Interviewer: The surface this binder covers is a broad, largely hydrophobic face of beta strands on a DUF2846 domain-containing protein from Gammaproteobacteria.

The target's sequence is: MLMKLFNHTKTIVATCMMLFALGCHAEQAGGSEYTVITRAQLDSFSGKAIYSTENFVYVGELKAGKRHGYGVSYGKDSSVIAGQWRDDKLQGEAVMVDLAANSVSAGHYEQDFMVGTGALTMGEDVVVGEYKSNSPMPLDPTCYKAGSEIPCKESELFK

The starting design, a 65-residue minibinder, is: MTEEEKEYYLEMKRFERLLAMASLIGEVERMSNEKPKEEVIRKLAEKAKKYAEENKEELDKLFEE

Predicted structure:
């Protein structure tokens, strides 16, 4: 789409952002250009995109309108989710920040659930361990507070 | 500065924030290539939290008119 040929405000801005991205971020994005897409374009779009809804903004790969490959989402709920996606679900390595809960999870995900070695943080508390599907806490946890190992019973994450 | 130039500047700043979000993709990619260990995973979590905290005010502007 030749965005510079459409509505002056939005077309000019989208065209400038595309040109700026080519000059500033092509190397970071693997030399590929991100396309700003609309809701009408979403269902058929595949490739690197910037897509916004009233509830989140996504920068990353789409496949037939679904998040797929690497991407990052910022939500209206103050969440940041960066990772590997498949069909709109986390599938692979990812990190999820929930600023409202002051928490972060990081590790490997399958169908939005953390599996394998992972970390969960809340404030200064960290728990690391082996996650099994759909379990909120890991097996054989090691707990830390402010960088020092503590008994897990003393962790806010086990209250 | 004209109204159009002001809008261009503001949308460039908005786009810069969105591209900064993409930098976390690189950190996740590095983690997947290095086979995650406790330290690598914990450091990624710390970086992502710091990124989100430092940018929250600007990122929230993505939802404003």

How do they fit together?

Designer: Two binder helices lie across the strands. Helix 1 covers target residues such as I50, V72 and A82, while helix 2 runs from the target's V128 past V95 to Y74. Every verdict on binding here, like every structure, is computed rather than measured.

Interviewer: We take the start as our working design. Would the L59D variant be preferred over it for engaging the target?

Designer: No, the working design is predicted to bind better, so it stays. The binder's L59, late in helix 2, rests against the target's Y74. With aspartate there, no reliable placement of the binder emerges. A short, charged side chain is probably a poor replacement for leucine against an aromatic ring.

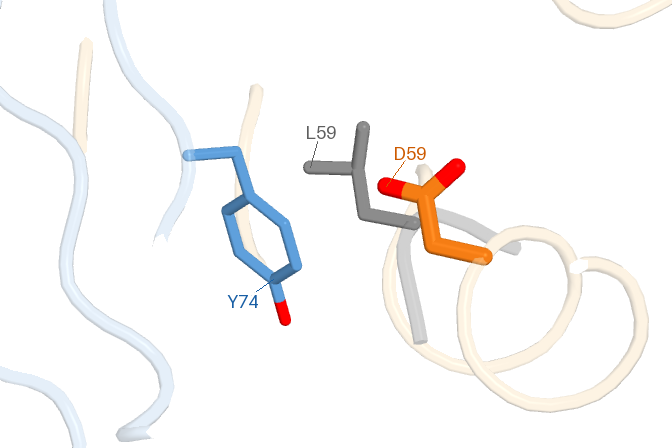
L59D beside target Y74, with the variant laid onto the earlier pose, the old side chain gray, the new one orange and the target residue blue. Dashes in these pictures mark polar contacts in a single prediction; the discussion ignores those that don't recur across predictions.

Interviewer: Is this binder improved by E4D?

Designer: It appears not; predicted binding is about the same. Position 4, early in helix 1, makes no lasting target contact with either acid. The pose shifts: the binder's R42 meets target V128 and Y144, its K49 bonds to the backbone of target G123, and its E38 stops leaning on Y144. The exchange brings no clear gain, so E4 stays.

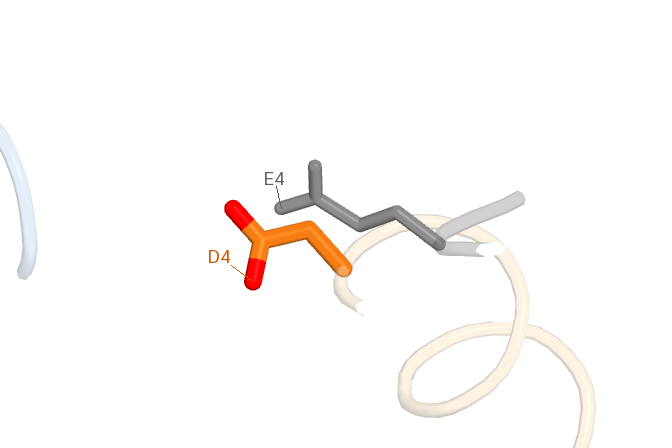
E4D, with the old binder laid onto the new pose and no target residue near enough to draw.

Interviewer: So if I introduce E38D, does binding go down?

Designer: Yes, it drops in the prediction. The binder's E38, in helix 2, touches target V128 and Y144 and hydrogen bonds to that tyrosine. The aspartate design has no dependable pose. Aspartate keeps the charge but is a carbon shorter, which suggests that reach matters here. The substitution is dropped.

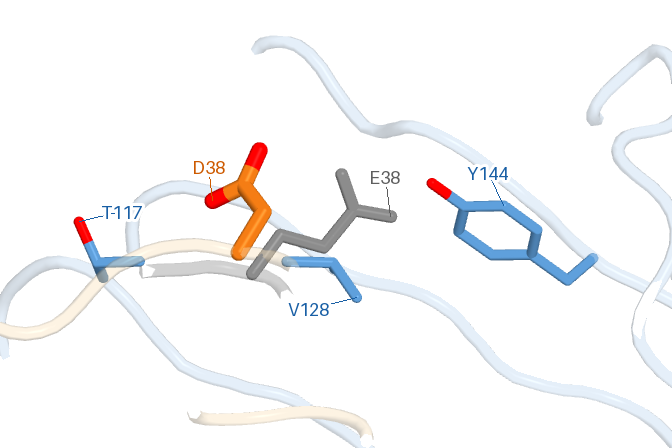
E38D with target T117, V128 and Y144.

Interviewer: Tell me if L24H compromises binding.

Designer: Yes, modelled binding is compromised. The binder's L24, in helix 1, sits against target A82, and with histidine the binder's placement becomes uncertain. Alanine's methyl group offers a polar ring no hydrogen-bond partner, which may be why leucine does better. We keep L24.

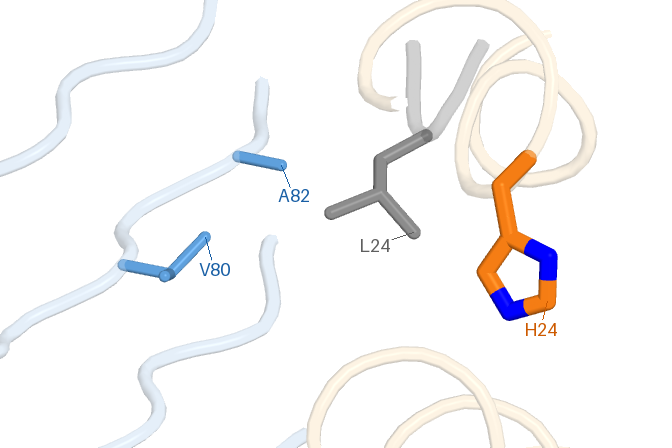
L24H near target V80 and A82, with the variant laid onto the earlier pose.

Interviewer: Would L44Y be preferred over the working design?

Designer: No, the working design is expected to bind better and is retained. Its L44, in helix 2, meets target V95, whereas the tyrosine design cannot be positioned with confidence. I infer that a long, rigid ring with a hydroxyl fits poorly where leucine meets valine.

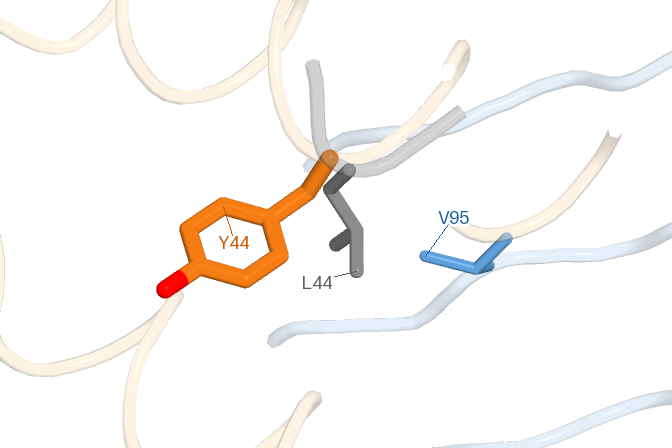
L44Y with target V95.

Interviewer: Does L18I improve the binder?

Designer: It appears not; computed binding hardly changes. In helix 1, L18 touches target V59, and isoleucine reaches target I50 and V57 as well. As the pose shifts, the binder's R42 replaces its E38 against target Y144, and its K56 loses a hydrogen bond to target S78. Either hydrophobic side chain seems acceptable, and L18 remains.

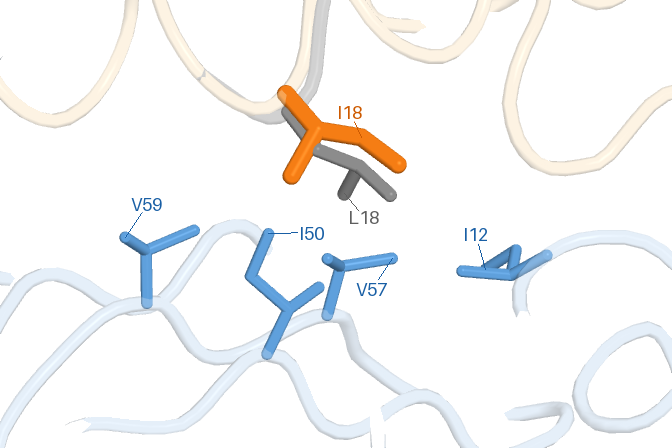
L18I among target I12, I50, V57 and V59.

Interviewer: If I introduce K49R, does binding go down?

Designer: No, it is predicted to hold steady. The binder's K49, in helix 2, lies against target V104 and hydrogen bonds to N102. Arginine keeps V104 but trades the N102 bond for contact with target G123 and a bond to its backbone. In the shifted pose, the binder's R42 gains contacts while its E38, A45 and K56 lose some. Both long, basic residues seem able to find a partner here, and K49 stays.

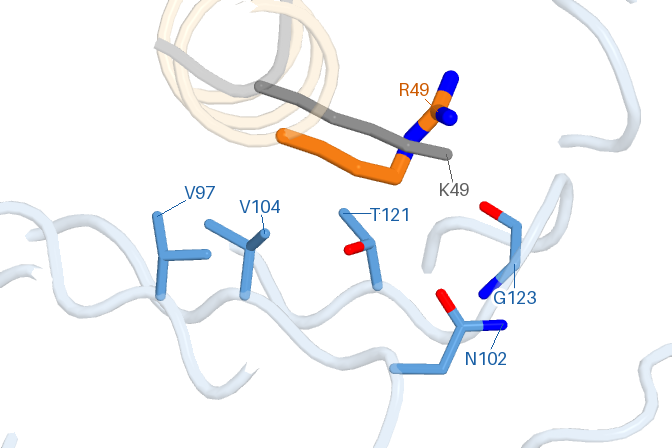
K49R with target V97, N102, V104, T121 and G123.

Interviewer: Tell me if E38R compromises binding.

Designer: It doesn't; it strengthens predicted binding. Glutamate at this helix 2 position engaged target V128 and Y144. Arginine lies along the target's V128 and G129, forms a salt bridge with E130, and hydrogen bonds to T142 and the backbones of V128 and D140. The pose shifts too: the binder's R42 settles on target V128 and Y144, and its K49 bonds to the target's G123 backbone, though its K56 lets go of target S78.

With aspartate worse and arginine better, the likely lesson is that this acidic patch suits a long, positive hydrogen-bond donor. E38R joins the working design.

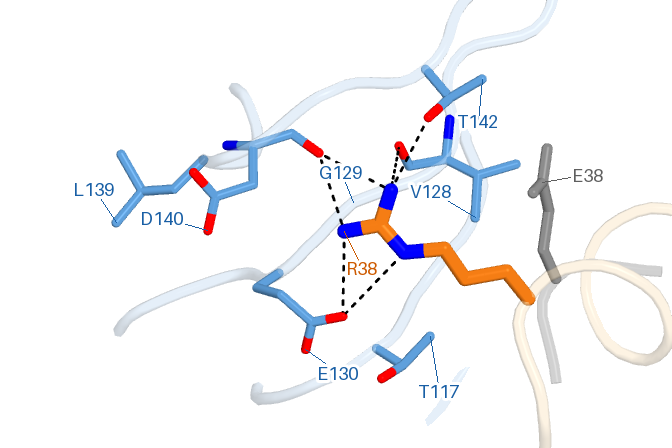
E38R with target V128, G129, E130, D140 and T142.

Interviewer: Would adding A52I be preferred over this new working design?

Designer: No, the working design binds better in the prediction, and A52 stays. This helix 2 alanine fits against target V97 and L99. Isoleucine keeps both and adds target V80, but the binder's M21 loses its own contact with V80. The larger residue may be crowding a space that is already filled.

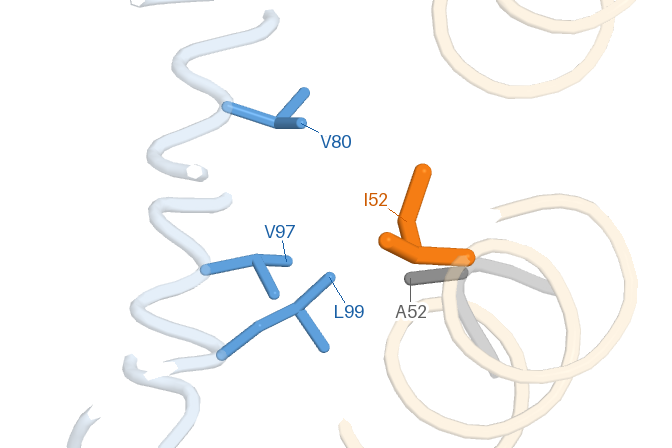
A52I with target V80, V97 and L99.

Interviewer: Is the binder improved by E11I?

Designer: It appears not; expected binding is much the same. E11, in helix 1, has no consistent target partner. Isoleucine reaches target V36, I50 and S52, and the binder's E7 and Y8 gain contacts nearby. Helix 2, however, loses its K49 bond to target G123, its A52 contact with V97 and its K56 contact with L99. The gains and losses may cancel, and we keep E11.

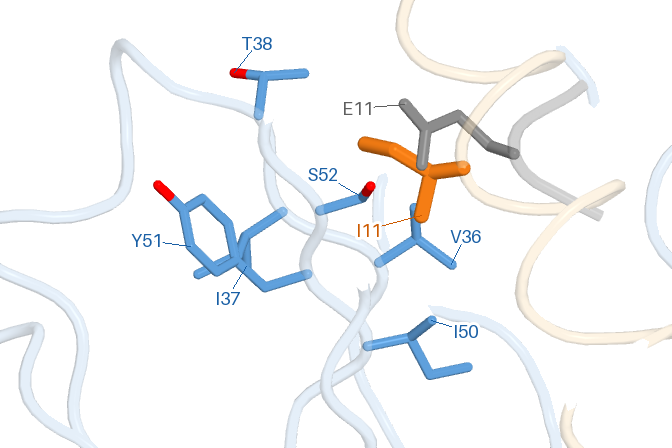
E11I near target V36, T38, I50 and S52, with the old binder laid onto the new pose.

Interviewer: So if I introduce A22L, does binding go down?

Designer: No, predicted binding goes up, by a large margin. The binder's A22, in helix 1, only grazes the target's L22. Leucine in its place settles onto target Y70, G71, V72 and A82. The pose shifts, bringing the binder's M21 onto A82, while its L19 leaves target M18 and its I25 leaves Y70. Glycine and alanine leave room on a strand's surface, and leucine plausibly fills that hollow and shields it from water. A22L is carried forward alongside E38R.

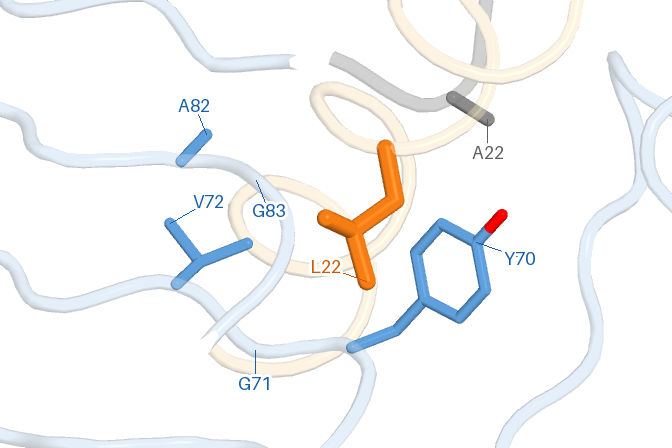
A22L with target Y70, G71, V72, A82 and G83, the old binder laid onto the new pose.

Interviewer: Tell me whether A20Y compromises binding.

Designer: Yes, computed binding suffers, so A20 stays. Neither alanine nor tyrosine at this helix 1 position holds a contact with the target. The pose moves and the binder's M21 comes off target A82, but the contacts don't show why tyrosine has that effect.

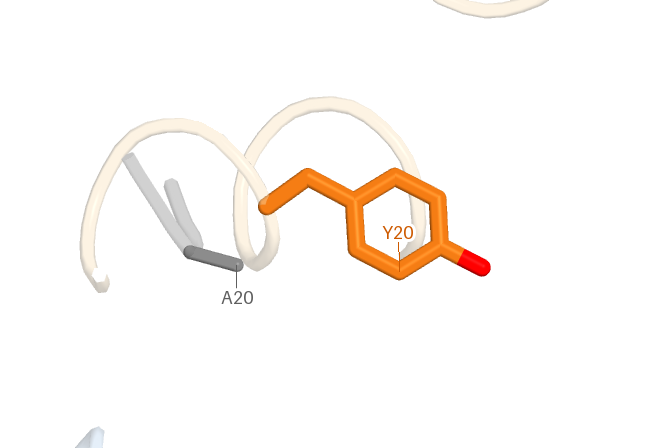
A20Y, with the old binder laid onto the new pose and no target residue close enough to show.

Interviewer: Would the F15I variant be preferred for engaging the target?

Designer: No, the working design is modelled as the better binder and is kept. Its F15, in helix 1, spans target I50, V57 and V59. Isoleucine touches target M18 instead. In the altered pose, the binder's I25 regains target Y70, but its L22 loses Y70 and A82, and its M21 loses A82 too. The smaller, branched side chain probably cannot cover the same patch or seat the helix as the ring does.

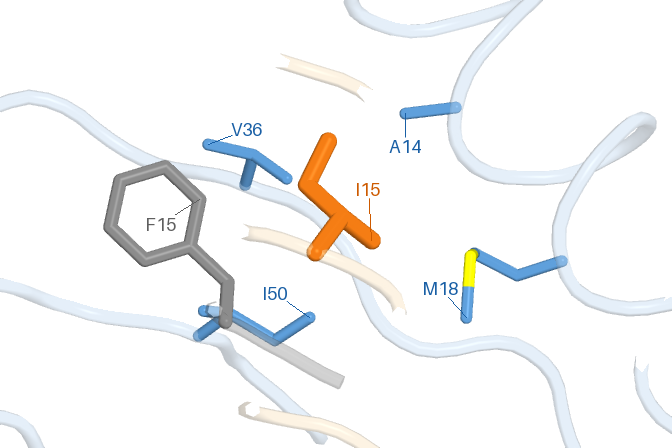
F15I with target A14, M18, V36 and I50, the old binder laid onto the new pose.

Interviewer: Is the binder improved by K13E?

Designer: It appears not; predicted binding is essentially unchanged. Position 13 in helix 1 has no stable target contact with either charge, and nothing is gained or lost elsewhere. It presumably faces solvent. K13 stays.

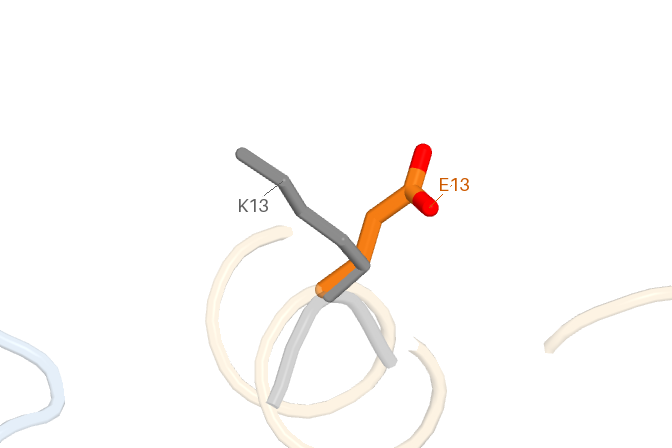
K13E, with no target residue near enough to draw.

Interviewer: If I introduce K56M, does binding go down?

Designer: Yes, it is expected to drop. In the working design, K56 on helix 2 lies against target S78 and L99. Methionine keeps only L99, and the binder's M21 slips off target A82. Lysine's carbon chain and polar tip may suit this mix of leucine and serine better, so K56 remains.

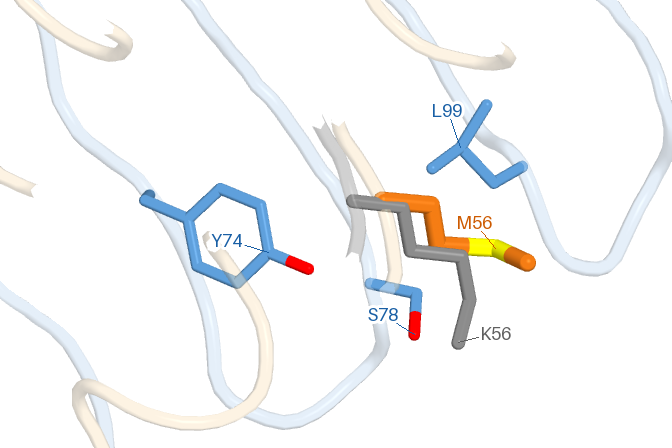
K56M with target Y74, S78 and L99.

Interviewer: Tell me if F15V compromises binding.

Designer: Yes, binding is weaker in the prediction. Where the helix 1 phenylalanine covered target I50, V57 and V59, valine merely brushes target A14, A26 and I50. The pose shifts, and the binder's L19 and I25 pick up target A26 and Y70, respectively. Its L22 loses Y70 and A82, though, and its R38 loses a salt bridge that the working design makes with target D140. As with isoleucine, removing the ring seems to unsettle distant contacts. F15 stays.

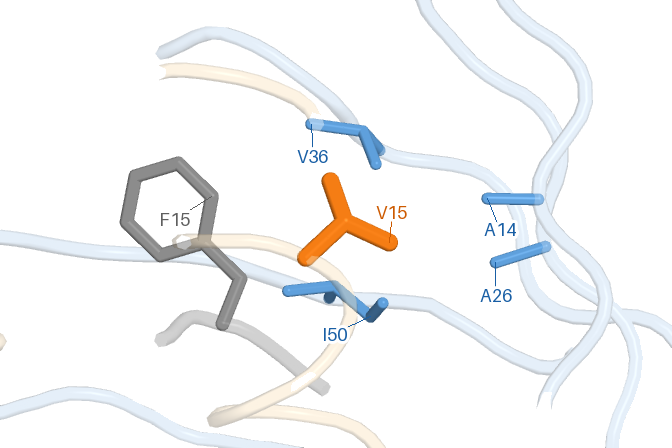
F15V with target A14, A26, V36 and I50, the old binder laid onto the new pose.

Interviewer: Which design comes out best overall?

Designer: A22L/E38R, which is predicted to bind far better than the start and has a confidently modelled interface.

Its sequence is: MTEEEKEYYLEMKRFERLLAMLSLIGEVERMSNEKPKREVIRKLAEKAKKYAEENKEELDKLFEE

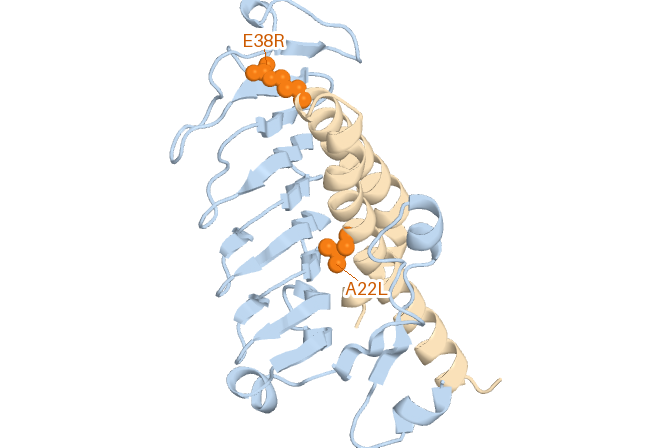
The whole final complex, with the target pale blue, the binder pale orange and the A22L/E38R side chains as orange spheres.

Interviewer: What does this target want from a binder?

Designer: The predictions favor a fitted hydrophobic core with long, charged side chains at its edges. On helix 1, that means the F15 ring over target I50, V57 and V59, L22 over target Y70, G71, V72 and A82, and leucine rather than histidine at 24. On helix 2, they favor L44 against target V95, a small A52 against V97 and L99, and L59 against Y74. The binder's I25, I41 and F63 also make broad contacts, though no substitution tests them.

At the edges, they favor the binder's R38 reaching target E130 and D140, lysine or arginine at 49 beside target V104, and K56 beside target S78 and L99. They disfavor shortening binder positions 15 or 38, putting polar groups in place of the leucines at 24, 44 or 59, adding bulk at 20 or 52, and swapping K56 for methionine. Extra contacts, as at binder positions 11 and 18, need not improve predicted binding when others are lost in exchange.